Scientist: The target is a stress-response A/B barrel domain-containing protein: MAILHTIIFKAKADVKQEEVEKVLKALGDLGKVIPNLSNYKCGTNFSDRSKGFTHSFQVEVPDKDALQVYQVHPEHVRVRDTMLKPIAEDLLCIDYEF
The starting binder is an antibody Fv: VH: EVQLVESGGGLVQPGGSLRLSCAASGFSISKDSIHWVRQAPGKGLEWIGEIDPFFNYKNVHEKFKDRFTISVDKAKNSAYLQMNSLRAEDTAVYYCTRLNYDGPSYGALDVWGQGTLVTVSS VL: DIQLTQSPSSLSASVGDRVTITCRASESVDFAGYVYLQWYQQKPGKAPKLLIYANGNLQSGVPSRFSGSGSGTDFTLTISSLQPEDFATYYCQQSYTGYTFGQGTKLEIK

This is the structural model for those sequences.
């Protein structure tokens, strides 16, 4: 069963949209170096039912082993820690099989 | 002032278990990553693992993952290292340390506790 | 794991000497202009202390006689004028793929 890995985050109020877009692009570019990632999507939220959350991204992986490879991959960890964390005030992760 | 203080070390028999504590002050553990590093007598530094409560992420080196577990209690601003099935070679000083999240210094372990000694002896 | 090999394993030097310690990584730890290599000082009975982060950046409170240089797989810690308080063991550490430390270099002061 494939897995959809989804992140919903709240960008810090003082962070410009341009800077968030650079982070979202870097997360998508991980597909060039991490195996078995597919169907990356990201966007800026326009719903008023989001409790202040501002952005989301998602990616598909074929199974839980591939998800683990992604989660601990050095390139992912670097982007997560040096790019995403500094611009995010809060974050939720939802993973499910489909 | 930013500090980490380890506790819970002591003498334990082979096959035993021990839980080490790492109390943080001067910063919130809920937003930073805590790492565990050990040093056997007369030997070098060995990385054990990390926990990042912001991402709900743990990573323990393959060498230890079957026996060692890292956890956090945000309310107590503390991290823990649970060590099971201890062996003589686990005798070491155990440090907790903080990962620096400032962009230019990423990957640097900038705050260290004083260490706590674990002795595994028959 | 990326292995780090330090040279020399130990050395003795006099106050005022220029000291050089090398660290060689089994794989590059230099990516896109960012270097994932740190240096630590550890005195007997004490925790390690961060000296240098990202190759050439001095941690706050560390004397300017300490410097780091290198790229790719080859890195150097230099102490430009050795002081009595510099007696210690020095470790390099990489954070590009996981976290690993060099075996250490013990510096004795004559």
């Amino acid at each position: 069963m494939a897995i959809l890995h989804t992140i919903i985050f709240k960008a810090k109020a003082d962070v410009k949209q341009e800077e968030v877009e650079k982070v979202l692009k870097a997360l998508g570019d991980l597909g060039k170096v991490i195996p078995n990632l597919s169907n990356y999507k990201c966007g800026t939220n326009f719903s008023d039912r989001s409790k202040g959350f501002t952005h989301s991204f998602q990616v598909e992986v074929p199974d839980k082993d591939a998800l683990q490879v992604y989660q601990v991959h050095p390139e992912h960890v670097r982007v997560r820690d040096t790019m995403l964390k500094p611009i995010a005030e809060d974050l939720l992760c939802i993973d499910y099989e489909f | 002032e930013v500090q980490l203080v380890e506790s819970g070390g002591g003498l334990v028999q082979p096959g035993g278990s021990l839980r080490l504590s790492c109390a943080a002050s001067g910063f919130s553990i809920s937003k930073d990553s805590i790492h565990w590093v050990r040093q056997a007598p007369g030997k070098g530094l060995e990385w054990i693992g990390e926990i990042d409560p912001f991402f709900n992420y743990k990573n323990v080196h393959e060498k230890f993952k079957d026996r060692f577990t890292i956890s956090v209690d945000k309310a107590k601003n503390s991290a823990y290292l649970q060590m099971n099935s201890l062996r003589a070679e686990d005798t070491a000083v155990y440090y907790c340390t903080r990962l620096n999240y400032d962009g230019p210094s990423y990957g640097a372990l900038d705050v260290w506790g004083q260490g706590t000694l674990v002795t595994v002896s028959s | 794991d990326i292995q780090l090999t330090q040279s020399p394993s130990s050395l003795s030097a006099s106050v005022g000497d220029r000291v050089t310690i090398t660290c060689r990584a089994s794989e590059s730890v230099d990516f896109a202009g960012y270097v994932y290599l740190q240096w630590y000082q550890q005195k007997p009975g004490k925790a390690p202390k961060l000296l240098i982060y990202a190759n050439g950046n001095l941690q706050s409170g560390v004397p300017s006689r300490f410097s780091g240089s290198g790229s790719g797989t080859d890195f150097t810690l230099t102490i430009s004028s050795l002081q009595p308080e510099d007696f210690a063991t020095y470790y390099c550490q990489q954070s590009y793929t996981g976290y690993t430390f060099g075996q250490g270099t013990k510096l004795e002061i004559k």
Where do they meet?

Colleague: Mainly along the target's helical stretch from Gln71 to Lys85 and on to the strand carrying Leu91. VH Phe54 and Phe55 rest against target Lys85 and Leu91. Lys85 also forms a salt bridge with VH Asp52 and a hydrogen bond with the backbone of VH Lys31. VH Tyr101 and Tyr106 meet target Asp81, and VL Phe31 meets target Glu75. Numbering is sequential along each chain. Every structure and outcome here is computed, not measured.

Scientist: What happens in the first step, VH Y106F with VL Y96T?

Colleague: Predicted binding is weaker than for the starting design, our reference. VH Tyr106, in CDR-H3, lies against target Arg78, Asp81 and Thr82 and hydrogen-bonds to Asp81, while VL Tyr96 grazes target Pro74. Losing the VH hydroxyl may matter, but the variant cannot be placed reliably and neither substitution is isolated.

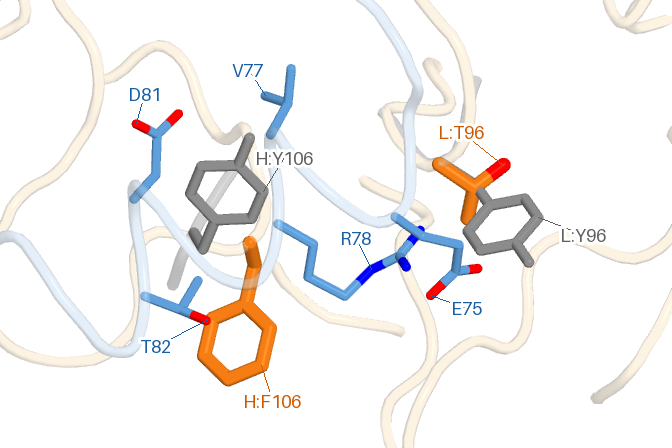
VH Y106F and VL Y96T on the earlier pose near target Glu75, Arg78 and Asp81, with old side chains gray, new ones orange and target residues blue. Throughout, dashed lines are the polar contacts of just the one model drawn; the text goes by what most predictions agree on, which may be fewer bonds.

Scientist: And VH F55R with VL F31K and Y96W?

Colleague: That underperforms in silico, with no dependable pose. Two rings that lie against the target become positive side chains. VH Arg55 might be repelled by target Arg80 and Lys85, though either VL substitution could also contribute.

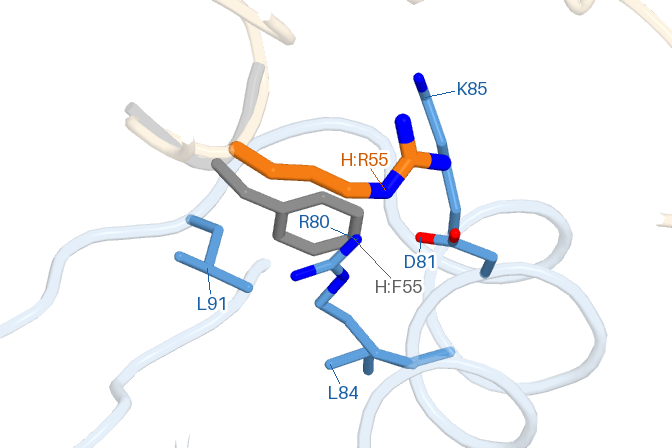
VH F55R on the earlier pose, beside target Arg80, Lys85 and Leu91.

Scientist: How about VH D52Y and Y106Q?

Colleague: The pair weakens predicted binding and leaves the pose uncertain. It removes both the CDR-H2 acid paired with target Lys85 and the ring covering target Asp81 and Thr82. Either loss could be responsible.

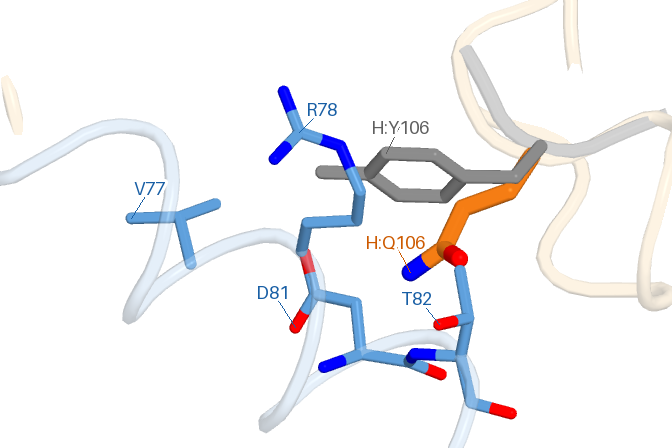
VH Y106Q on the earlier pose, beside target Arg78, Asp81 and Thr82.

Scientist: What does VH N59S do?

Colleague: It underperforms the reference in silico. Asn59, in CDR-H2, only brushes target Val72, and the serine variant has no trustworthy pose, so the contacts don't explain this.

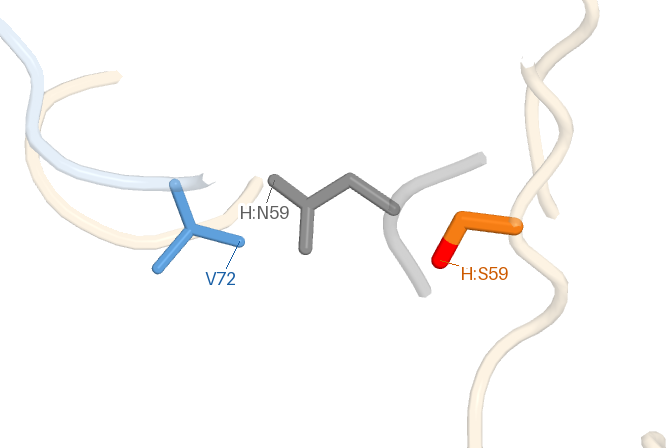
VH N59S beside target Val72.

Scientist: Suppose we combine VH S33Y, F55Y and Y106F.

Colleague: Modelled binding is weaker, and the placement is unclear. VH Ser33 has no stable contact to lose, but tyrosine adds bulk there. The ring beside target Leu91 gains a hydroxyl, and the ring bonded to target Asp81 loses one. These effects can't be separated.

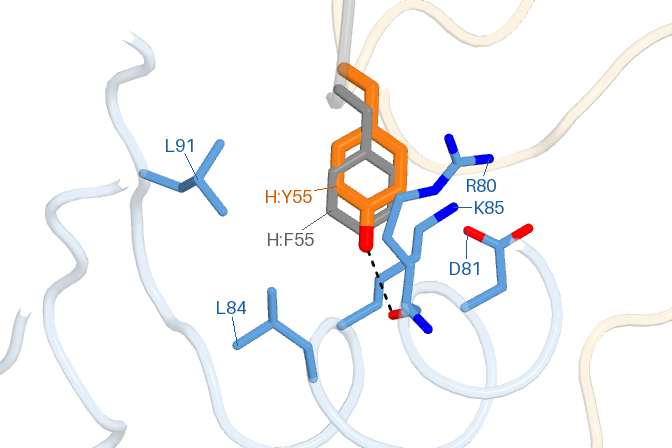
VH F55Y near target Arg80, Lys85 and Leu91.

Scientist: And VH D52E alone?

Colleague: It underperforms in silico and yields no reliable pose. Aspartate bridges to target Lys85 while sitting near the negative target Asp81. Glutamate keeps the charge but reaches farther, which suggests that length matters between those opposing charges.

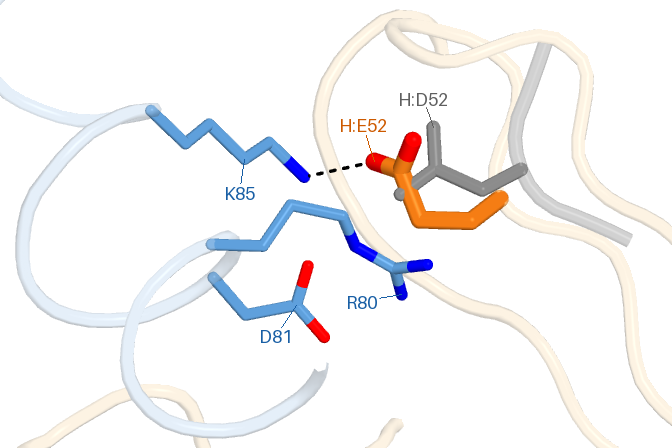
VH D52E near target Arg80, Asp81 and Lys85.

Scientist: What comes of VL Y34R?

Colleague: Predicted binding is stronger, and this becomes the reference. The CDR-L1 tyrosine has no lasting contact, whereas arginine lies against target Arg78. VH Tyr57 also gains contact with target Gln71. Arginines can stack their flat ends despite sharing a charge, which may help here.

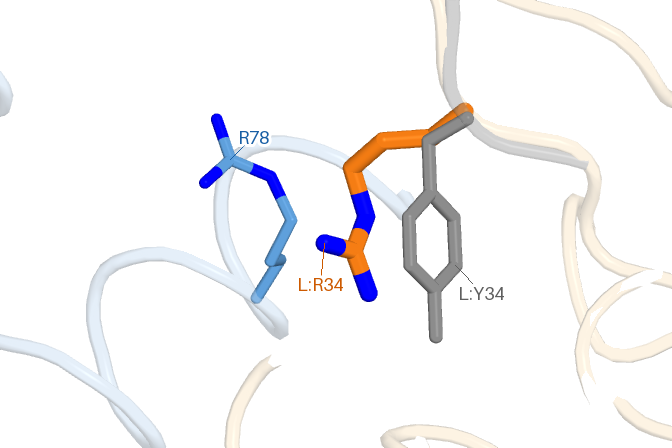
VL Y34R beside target Arg78, with the old binder laid onto the new pose.

Scientist: From there, what about VH K31R and Y57F?

Colleague: Together they outperform the reference in silico, and both are kept. In CDR-H1, Arg31 retains lysine's backbone hydrogen bond to target Lys85 and adds bonds to the backbone of target Lys85 and Ala88, though it remains near the positive target Lys12. The ring at VH 57 shifts from target Gln71 to the hydrophobic Val72, and VH Phe54 picks up target Glu89. Either substitution could supply the benefit.

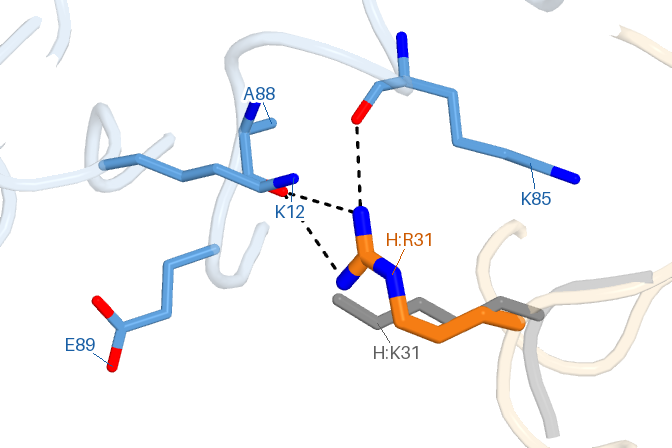
VH K31R with target Lys12, Lys85, Ala88 and Glu89.

Scientist: How does VH F54T fare?

Colleague: Predicted binding is far weaker. Phe54, in CDR-H2, spreads across target Lys85 and Ala88 through Leu91, while the threonine variant finds no convincing pose. A small polar side chain probably cannot cover that surface.

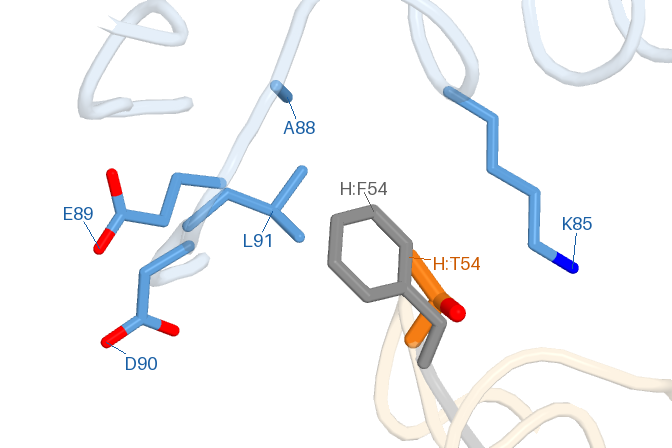
VH F54T beside target Lys85 and Ala88 through Leu91.

Scientist: And VH R31W?

Colleague: It underperforms in silico. Tryptophan keeps the bond from its own backbone to target Lys85 and leans on Lys85 and Pro86, but arginine's bonds to the target backbone disappear. Packing seems a poor replacement for them.

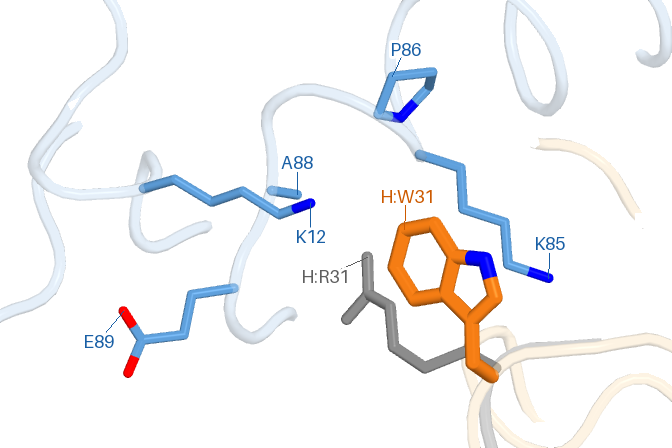
VH R31W near target Lys85, Pro86 and Ala88.

Scientist: What about VH F54Y with VL R34Y?

Colleague: Computed binding is much weaker, with no settled pose. This step undoes the helpful VL arginine near target Arg78 and adds a hydroxyl to the ring against the target strand. The hydroxyl may fit poorly, but its share is unknown.

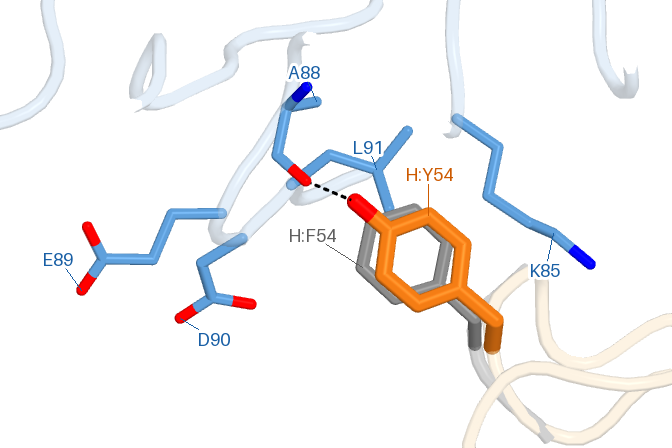
VH F54Y beside target Lys85 and Ala88 through Leu91.

Scientist: What do VH S33D, P53A and P104D give?

Colleague: They outperform the reference in silico, and all three carry forward. VH Ser33 skims target Lys85, whereas Asp33 sits near the like-charged target Asp81. VH positions 53 and 104 make no steady contact before or after. Elsewhere, VH Arg31 gains a hydrogen bond to the backbone of target Glu89, VL Tyr96 gains one to target Glu75, and VH Tyr106 leaves target Arg78. Removing prolines may let the loops resettle, but the local contacts don't explain the gain.

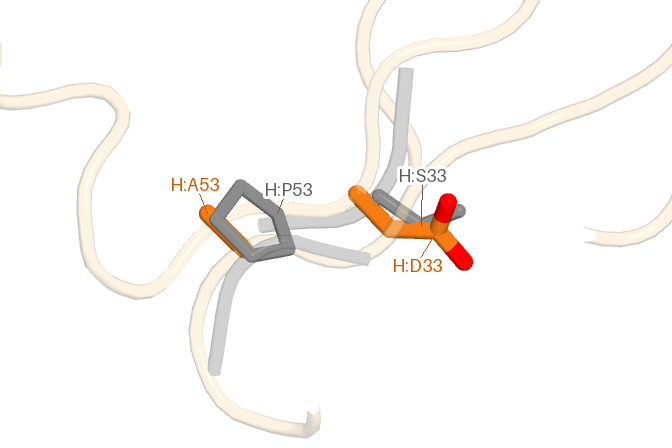
VH S33D and P53A, with no target residue close enough to draw.

Scientist: And VH F57Q with Y106R?

Colleague: Predicted binding is far weaker. VH Gln57 trades packing on target Gln71, Val72 and Arg80 for a hydrogen bond to Arg80. VH Arg106 loses tyrosine's hold on target Asp81 and Thr82, despite a charge that complements the aspartate. Target Glu75 gains a salt bridge with VL Arg34 but loses its bond with VL Tyr96. The new polar contacts apparently cannot make up for the rings.

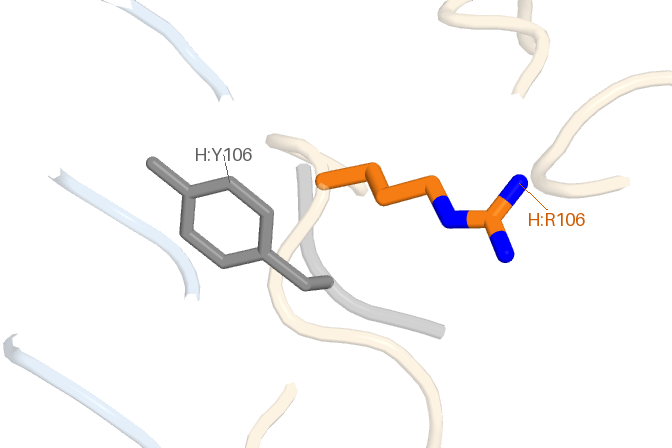
VH Y106R, with the old binder laid onto the new pose and no target residue close enough to draw.

Scientist: How do VL N55A and Y99F compare?

Colleague: They come out about level in silico, so the reference stays. Neither position, in CDR-L2 and CDR-L3 respectively, touches the target consistently before or after. VH Phe57 loses target Arg80 and VL Tyr96 loses its bond to target Glu75, without evident cost.

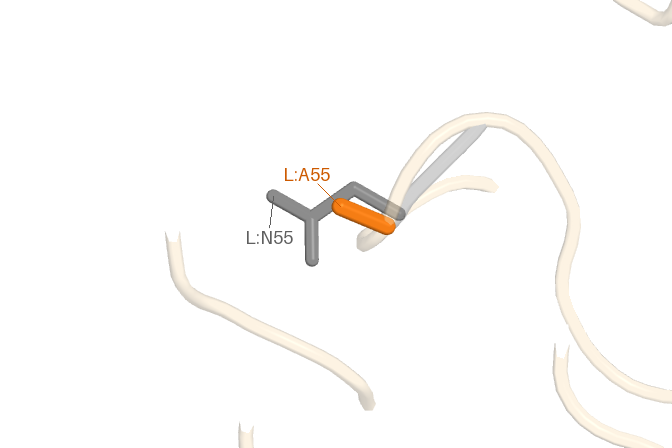
VL N55A, with the old binder laid onto the new pose and no target residue near enough to show.

Scientist: What of VH F57L and Y101S with VL Y96Q?

Colleague: That set underperforms badly in silico and cannot be placed with confidence. Three contacting rings go at once: VH Phe57 by target Val72, VH Tyr101 on target Asp81 and Lys85, and VL Tyr96 by target Glu75 and Arg78. Lost packing and hydrogen bonds are a likely cause, though no single substitution can be blamed.

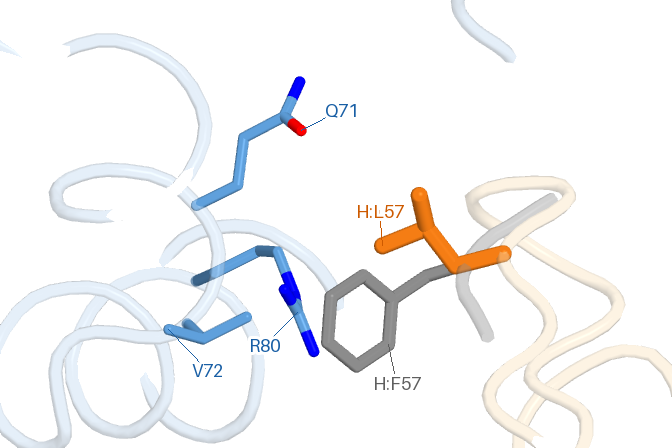
VH F57L near target Gln71, Val72 and Arg80.

Scientist: And VH F54W with Y101L?

Colleague: Modelled binding is much weaker. VH Trp54 keeps most of phenylalanine's partners but misses target Glu89. VH Leu101 still meets target Asp81 and Lys85, without tyrosine's hydrogen bond to the lysine. VH Phe57 loses target Arg80 and VL Tyr96 its bond to target Glu75, while VH Tyr106 gains target Val77 and Arg78, and VL Phe31 gains target Val33. The interface may be shifting into a poorer fit.

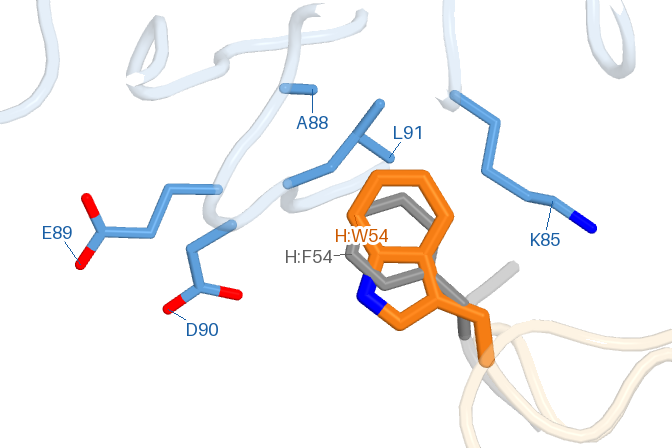
VH F54W beside target Lys85 and Ala88 through Leu91.

Scientist: Which design is best overall?

Colleague: The one carrying VL Y34R with VH K31R, S33D, P53A, Y57F and P104D. Its predicted binding is far stronger than the starting design's, with moderate confidence in the modelled interface. Its sequence is: VH: EVQLVESGGGLVQPGGSLRLSCAASGFSISRDDIHWVRQAPGKGLEWIGEIDAFFNFKNVHEKFKDRFTISVDKAKNSAYLQMNSLRAEDTAVYYCTRLNYDGDSYGALDVWGQGTLVTVSS VL: DIQLTQSPSSLSASVGDRVTITCRASESVDFAGRVYLQWYQQKPGKAPKLLIYANGNLQSGVPSRFSGSGSGTDFTLTISSLQPEDFATYYCQQSYTGYTFGQGTKLEIK

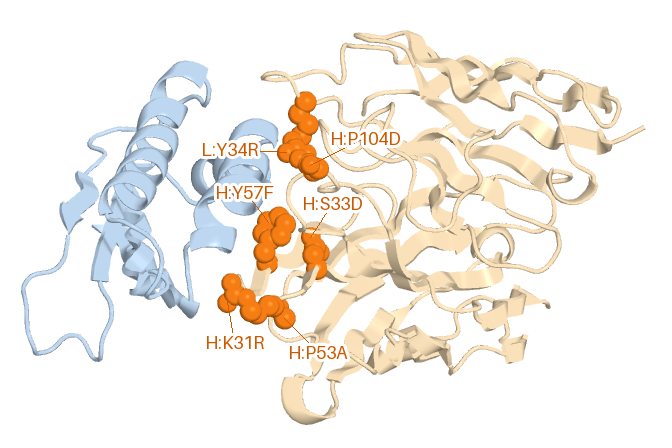
The final complex, with the target pale blue, the binder pale orange and side chains that differ from the start as orange spheres.

Scientist: So what does this target want from a binder?

Colleague: The predictions favor surrounding target Lys85 and the neighboring strand. Single substitutions support phenylalanine at VH 54 for broad packing, a short acid at VH 52 for the salt bridge, and arginine at VH 31 for hydrogen bonds to the target backbone. They also favor VH Asn59 and VL Arg34, although neither has a steady contact in the final model.

Along the helical stretch, they favor aromatic side chains: phenylalanines at VH 55, VH 57 and VL 31, and hydrogen-bonding tyrosines at VH 101, VH 106 and VL 96. That evidence is less direct, since those positions change only in combinations. The models argue against shrinking VH Phe54, lengthening VH Asp52, swapping VH Arg31's hydrogen bonds for bulk, or trading a contacting ring for a charge merely because an opposite charge lies nearby.